# Shaping a minibinder against an Aspergillus scytalone dehydratase-like protein

The target was a scytalone dehydratase-like domain-containing protein from Aspergillus, possibly a single domain of it. Its binding site combined aromatic and aliphatic side chains with polar groups, exposed loops and an acidic patch.

Target sequence: MSDPTIPLACQNLLHDWANCLDTKSWDRMPAIFAPKIDLDYSALGHVKATAVEPSVYIDRYSGPGQLGNPEIQSHHFVGACKWTRESESDVRVIFQIMAVHRRAPPDGGAAVFATGHGVNTMDFALIDGEWKIAAIKVGVLFMEGDFEGIFKA

Starting minibinder, 74 residues: GPIEVALTARDARDAKLRLGLIGFHLGDDVIVRVPPSEDPEFLRQVRELVERFGFPSYFYDSEEEFEEFLRRNE

Modelled complex:
Amino acid sequence: MSDPTIPLACQNLLHDWANCLDTKSWDRMPAIFAPKIDLDYSALGHVKATAVEPSVYIDRYSGPGQLGNPEIQSHHFVGACKWTRESESDVRVIFQIMAVHRRAPPDGGAAVFATGHGVNTMDFALIDGEWKIAAIKVGVLFMEGDFEGIFKA
Amino acid sequence: GPIEVALTARDARDAKLRLGLIGFHLGDDVIVRVPPSEDPEFLRQVRELVERFGFPSYFYDSEEEFEEFLRRNE
Repeated sequence: MSDPTIPLACQNLLHDWANCLDTKSWDRMPAIFAPKIDLDYSALGHVKATAVEPSVYIDRYSGPGQLGNPEIQSHHFVGACKWTRESESDVRVIFQIMAVHRRAPPDGGAAVFATGHGVNTMDFALIDGEWKIAAIKVGVLFMEGDFEGIFKA
Repeated sequence: GPIEVALTARDARDAKLRLGLIGFHLGDDVIVRVPPSEDPEFLRQVRELVERFGFPSYFYDSEEEFEEFLRRNE
């Protein structure tokens, strides 16, 4: 009988994922991921990536046009979580998320805000005795605010 | 190579929100692929939005070619 409990390590990895994004701790992020991860952005269009290096994810968000921009502050607020032990080596969470963004112009003008509301799925795998993030699926319910003003291309 | 994203939006307001989300989650290395539409004002608005966001884009004239793109990228 496999252990049906949810490891505390997986719950900490979910926290660490959000915290690394919000604190721009790009150097710490490789350690939370499996060597290969699945990324599912199908809610945004037909964009999936299977068994890619974590750097695909990290470089995407750490760039100057993204959360790597020091003018952009984020808060990935994780709400209710539905945890499932899929096997001895696999855990899944489906979680509510509110991703708040704030950008303050350098000249002291009014800050711009944009927030994404959604339900994400994260998969965790036990690899060499350690739990790691193995997959992320983005789910979008709705968006509010000025995403153009946050992420002008 | 750049990430290719199908922009399936009901109207220009929806397209703007989706383009913002694309920029947020996928960054700058994106090509936006727009399905055909028989509404020229919608297409004009989407072209203006895509240009303003700074995304390279491809606008399909044929529903069959767009559906083939979707199948190849599933």

All structures and binding effects here were predicted, so experiments might show something different. Each trial made one or more swaps in the parent sequence, the best binder up to that point.

## The first helix and its neighbours

Trial 1 combined Lys16→Arg, Leu17→Asn, Gly23→Arg and Phe55→Tyr, for a large predicted gain. Lys16 had only grazed the target's Glu148, whereas arginine formed salt bridges with the target's Asp146 and Glu148. Asn17 rested against target Met143, Arg23 kept a backbone hydrogen bond to target Gln66, and Tyr55 made no lasting contact. Arginine's broad, positive head plausibly suited the acidic patch, although no swap could be credited alone. All four entered the parent sequence.

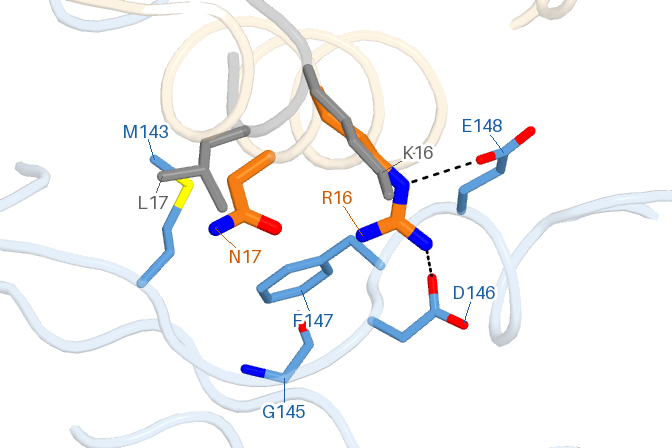
Leu17→Asn and Lys16→Arg near target Met143, Asp146 and Glu148, with old side chains gray, new ones orange and target residues blue. Each close-up shows one of several predicted models, with close polar atoms joined by dashes; a bond that most other predictions lack is treated as absent in the text.

Trial 2, with Ile3→Asn, Val5→Tyr, Arg18→Trp and His25→Phe, scored far below the parent sequence and was dropped. The variant could not be placed reliably on the target. His25 had nestled among the target's Tyr41, Leu44, Tyr61 and Val138, hydrogen bonding to Tyr61. Phenylalanine's ring cannot make that bond, but the other swaps may also have contributed.

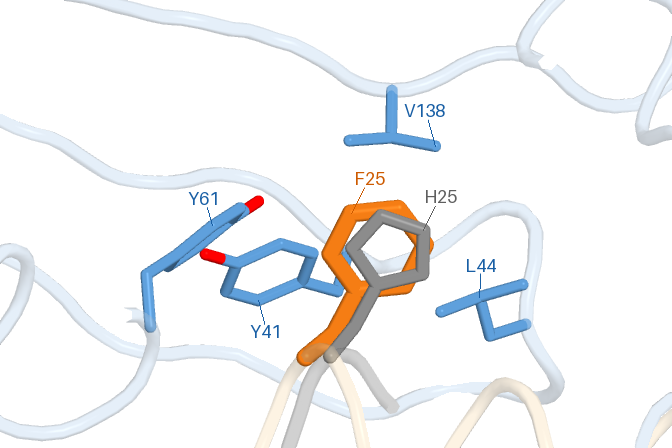
His25→Phe among target Tyr41, Leu44, Tyr61 and Val138.

Trial 3 made His25→Tyr alone and was predicted to bind more weakly. Tyrosine still touched the target's Tyr41, Leu44 and Val138, but lost both packing and hydrogen bonding with its Tyr61. Histidine was kept; its compact ring probably placed a polar atom where the longer tyrosine could not.

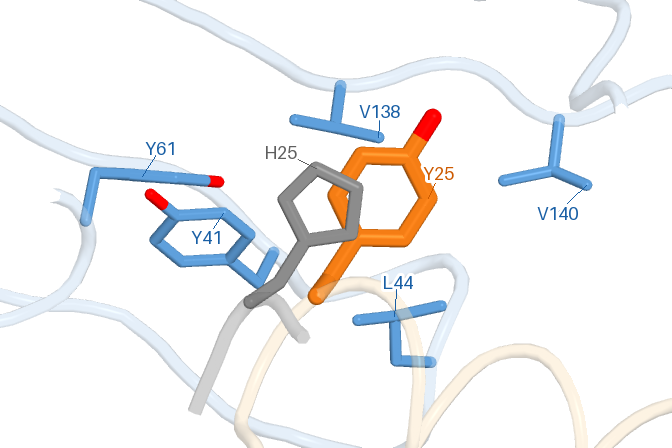
His25→Tyr with target Tyr41, Leu44, Tyr61 and Val138.

In trial 4, Leu26→Val brought a predicted loss. Leucine had leaned on the target's Tyr41, while valine met its Val47 instead. The shorter side chain apparently could not reach the aromatic ring, and valine also tends to suit helices less well. New hydrogen bonds elsewhere did not compensate, so leucine stayed.

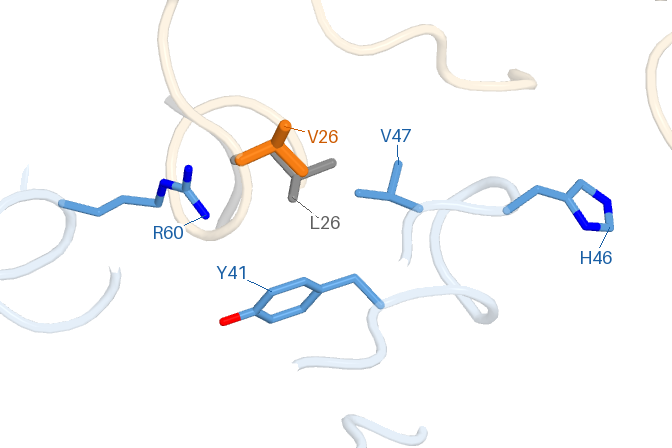
Leu26→Val near target Tyr41 and Val47.

## The first strand and the acidic patch

Trial 5, Glu4→Asp, left predicted binding about the same and was not adopted. On the binder's first strand, either acid only brushed the target loop around Gly45 and Val47, so shortening the side chain probably had little to disturb.

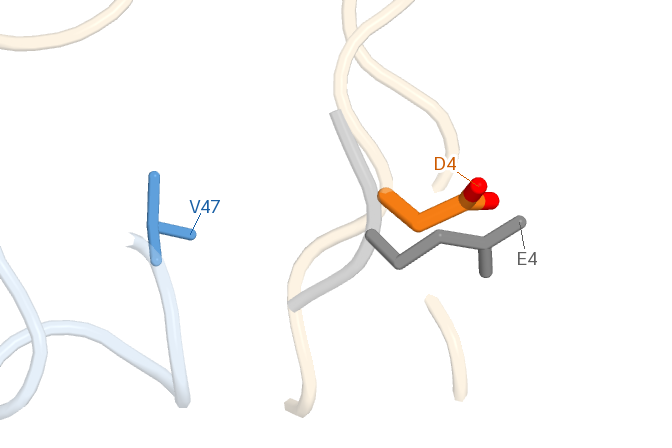
Glu4→Asp beside target Val47.

Trial 6 joined Val5→Ile, Leu26→His, Arg52→Ile and Phe53→Tyr, and the modelled interface deteriorated sharply. No dependable arrangement emerged, and the swaps were discarded. In the parent sequence, Arg52 on the second helix had formed a salt bridge with target Glu148, against which Phe53 also lay. Removing that positive charge or making position 26 polar could have hurt, but the effects were not separable.

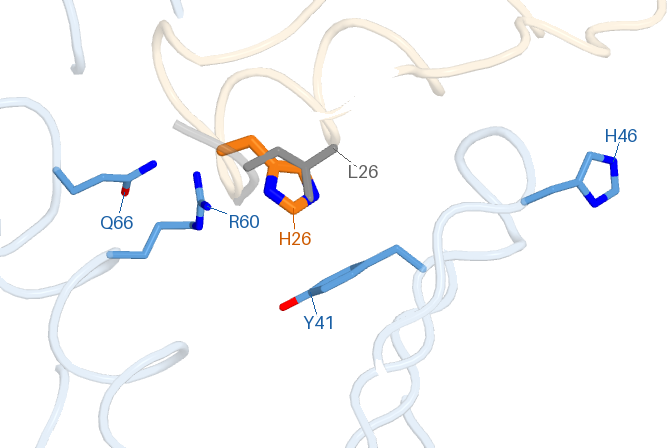
Leu26→His near target Tyr41, His46, Arg60 and Gln66.

Trial 7, Arg16→Glu, was predicted to diminish binding greatly. The salt bridges to the target's Asp146 and Glu148 gave way to a negative charge beside those same acids. This isolated reversal strongly suggested that charge complementarity mattered here, and arginine remained.

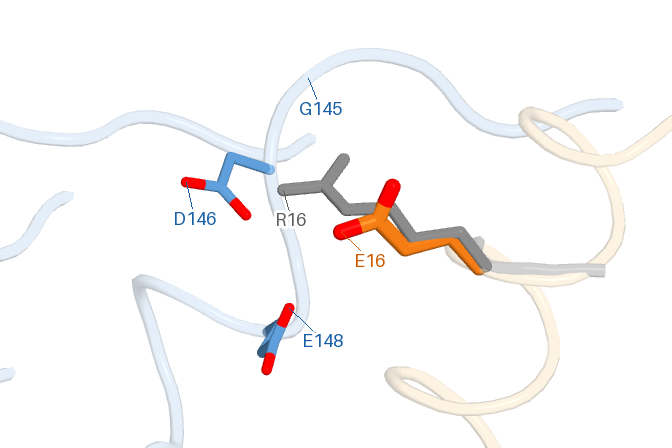
Arg16→Glu facing target Asp146 and Glu148.

## The aromatic pocket and its rim

Trial 8, Arg23→Pro, produced a large predicted loss and was rejected. Arg23 had used its backbone to hydrogen bond with target Gln66; the variant had no trustworthy placement. Proline lacks a backbone amide hydrogen and tends to bend helices, so it may have disrupted this part of the first helix.

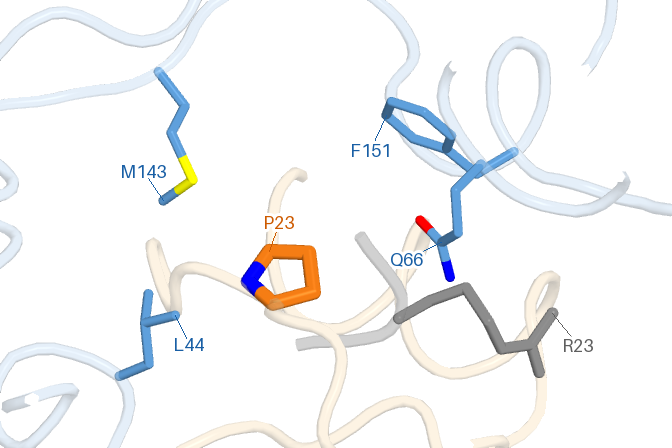
Arg23→Pro, overlaid on the parent sequence's pose, with target Gln66 and Phe151.

With Phe24→Tyr, trial 9 was predicted to bind much more tightly. The ring kept its contacts with the target's Tyr61, Leu67 and Phe151, and the residue now also touched target His101 and hydrogen bonded to target His76. Nearby, binder Arg23 gained a hydrogen bond to the backbone of target Phe151. The added hydroxyl seemingly found a polar partner in a largely hydrophobic pocket without sacrificing packing. Tyr24 joined the parent sequence.

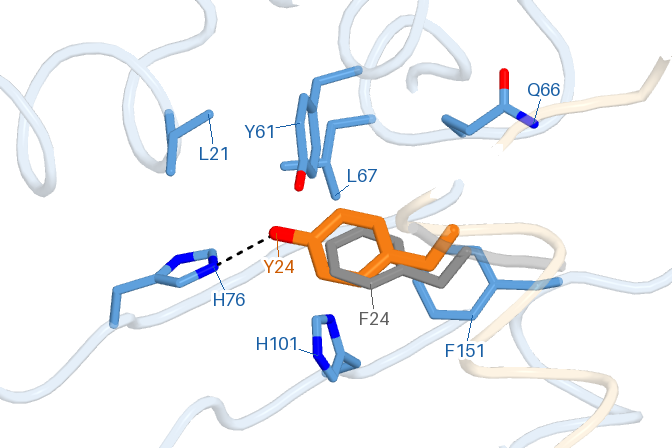
Phe24→Tyr among target Tyr61, Leu67, His76, His101 and Phe151.

Trial 10 introduced Asn17→Phe, Tyr24→Trp, His25→Ile and Leu26→Trp, and scored far below the parent sequence. Its contacts could not be assigned with confidence. The swaps removed side chains that had hydrogen bonded to the target's His76 and Tyr61 and to its backbone at Gly145 and Phe147, while adding considerable bulk. Lost bonds and crowding were both plausible causes, and nothing was retained.

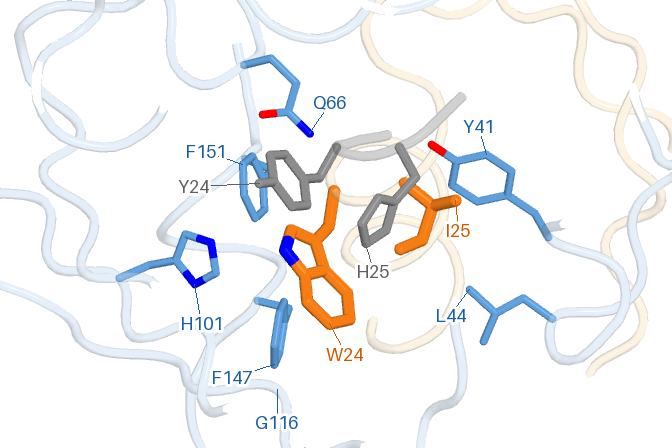
Tyr24→Trp and His25→Ile near target Tyr41, Leu44, His101 and Phe151.

In trial 11, Thr8→Arg, Asn17→Gln, Gly20→Ala and Glu74→Ser were together predicted to diminish binding. Gln17 still touched target Met143 but lacked asparagine's hydrogen bonds to the target backbone. Ala20 pressed against target Phe147, Ser74 gave up a contact with target His46, and Arg8 found no steady partner. Binder Arg23 also lost its bond to target Phe151. The missing hydrogen bonds may have mattered, though no single swap could be blamed. The set was dropped.

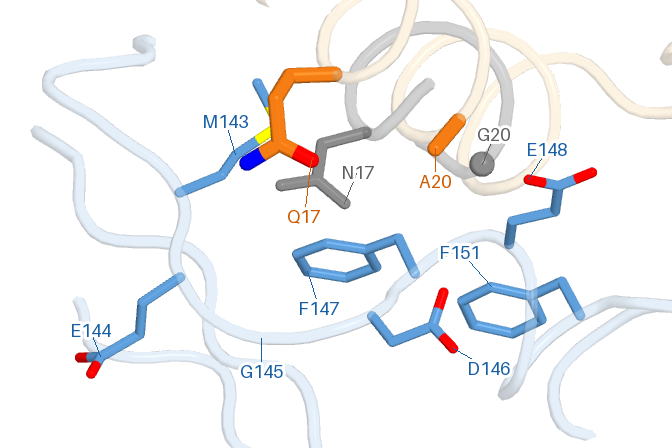
Asn17→Gln and Gly20→Ala beside target Met143, Gly145, Phe147 and Phe151.

Trial 12 combined Asn17→Leu, Gly20→Ala, Arg23→His and Arg52→Pro, with a large predicted loss. Leu17 and His23 lacked their predecessors' hydrogen bonds to the target backbone, and Ala20 only skimmed target Phe147. Pro52 forfeited the salt bridge to target Glu148, while binder Arg16 lost its bridge to target Asp146. This broad erosion of polar contacts was the likely cause, and the parent sequence stood.

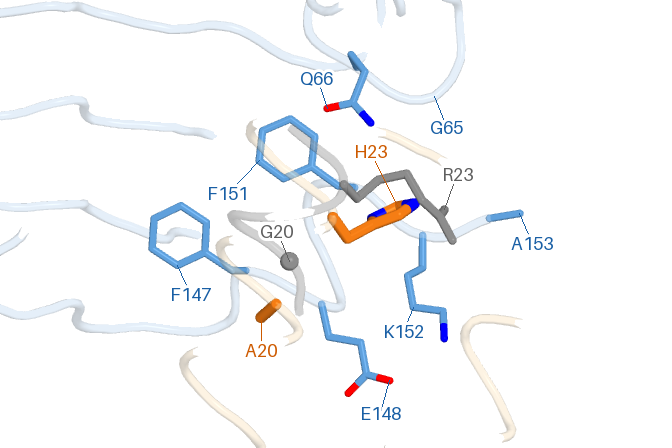
Arg23→His and Gly20→Ala near target Gln66, Phe147 and Phe151.

Trial 13, Leu26→Tyr, was predicted to bind far more weakly. Tyrosine still met target Tyr41, but neither it nor binder Val5 retained contact with target Val47. These changes hardly explained so large an effect. Since the smaller valine had also fared poorly, leucine's size and shape appeared to matter, and it was kept.

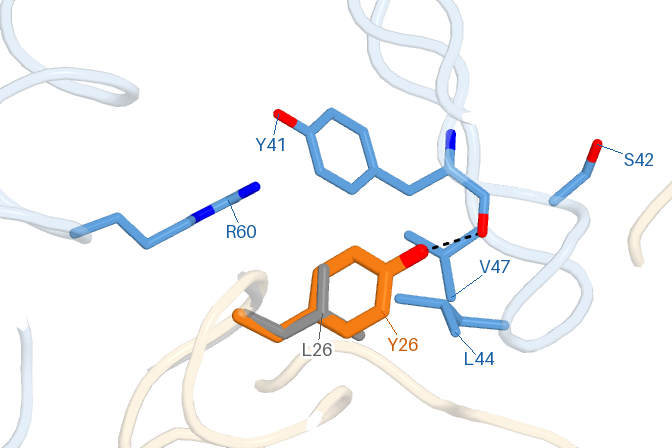
Leu26→Tyr beside target Tyr41, Leu44 and Val47.

Trial 14 isolated Gly20→Ala, and the modelled interface deteriorated. Glycine had only grazed the target's Phe147, Glu148 and Phe151. Alanine packed against the first two, but binder Arg23 lost its hold on the target's Gln66 and Phe151. Even a methyl group may have nudged the helix out of position, costing more than the new packing offered. Glycine stayed.

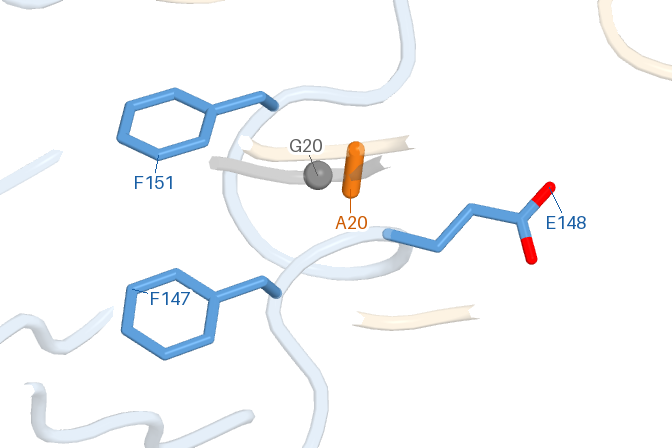
Gly20→Ala facing target Phe147, Glu148 and Phe151.

## The loops flanking the site

Trial 15 made Ala6→Val, Asn17→Gln, Ile31→Glu and Tyr58→Arg, and scored about level with the parent sequence. Val6 preserved a backbone-to-backbone hydrogen bond with target Gly45, while binder positions 31 and 58 remained without steady contacts. Unlike in trial 11, Gln17 reproduced asparagine's packing and its bonds to the target backbone at Gly145 and Phe147. Either amide could apparently serve, depending on its surroundings. None of these swaps was carried forward.

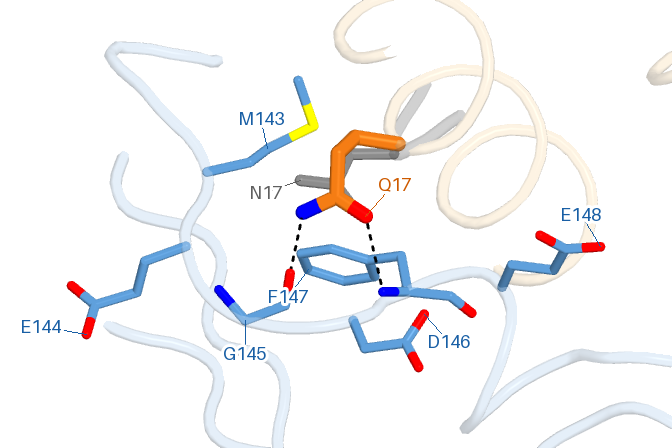
Asn17→Gln alongside target Met143, Gly145 and Phe147.

Trial 16, Thr8→Leu, was predicted to boost binding. Threonine, in a binder loop, had made no lasting contact, whereas leucine lightly touched the target's Gly45 and His46. Binder Asn73 gained a hydrogen bond to the backbone of target His46, although binder Leu26 lost contact with target Val47. Leucine's faint contacts explained little by themselves, so the benefit may have been indirect. The swap was kept.

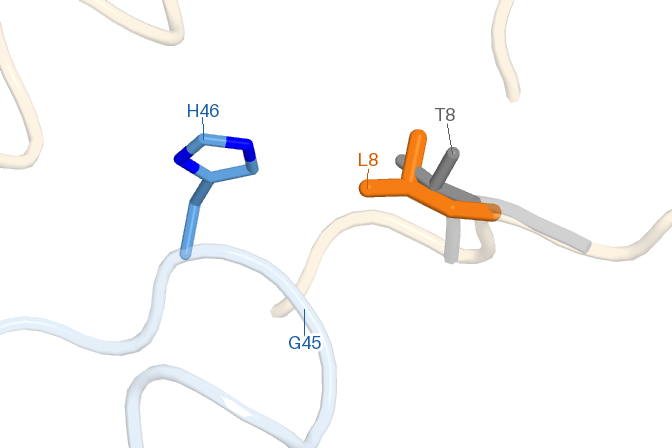
Thr8→Leu near target Gly45 and His46.

## The whole interface

The best design came from trial 16 and scored far above the start in predicted binding. It carried Thr8→Leu, Lys16→Arg, Leu17→Asn, Gly23→Arg, Phe24→Tyr and Phe55→Tyr, and its interface was modelled with confidence.

Final sequence: GPIEVALLARDARDARNRLGLIRYHLGDDVIVRVPPSEDPEFLRQVRELVERFGYPSYFYDSEEEFEEFLRRNE

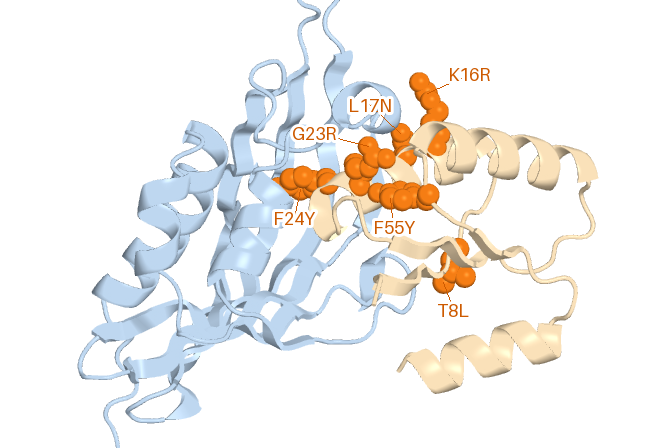
The final complex, with the target pale blue, the binder pale orange and side chains that differ from the start as orange spheres.

The predictions favored a binder whose first helix paired hydrophobic packing with well-placed polar groups. Tyr24 reached target His76, His25 bonded to target Tyr61, and Leu26 fitted against target Tyr41. Binder Leu21, never varied, covered the hydrophobic surface around target Leu44 and Met143.

At the rim, they favored Arg16 facing the target's acidic patch, apparently supported by Arg52, along with an amide at position 17 and arginine at 23 to bond with the target backbone. Glycine was preferred at binder position 20, and leucine helped at 8. The clearest things to avoid were a negative charge at 16, added bulk at 20, proline at 23, tyrosine at 25, and valine or tyrosine in place of leucine at 26.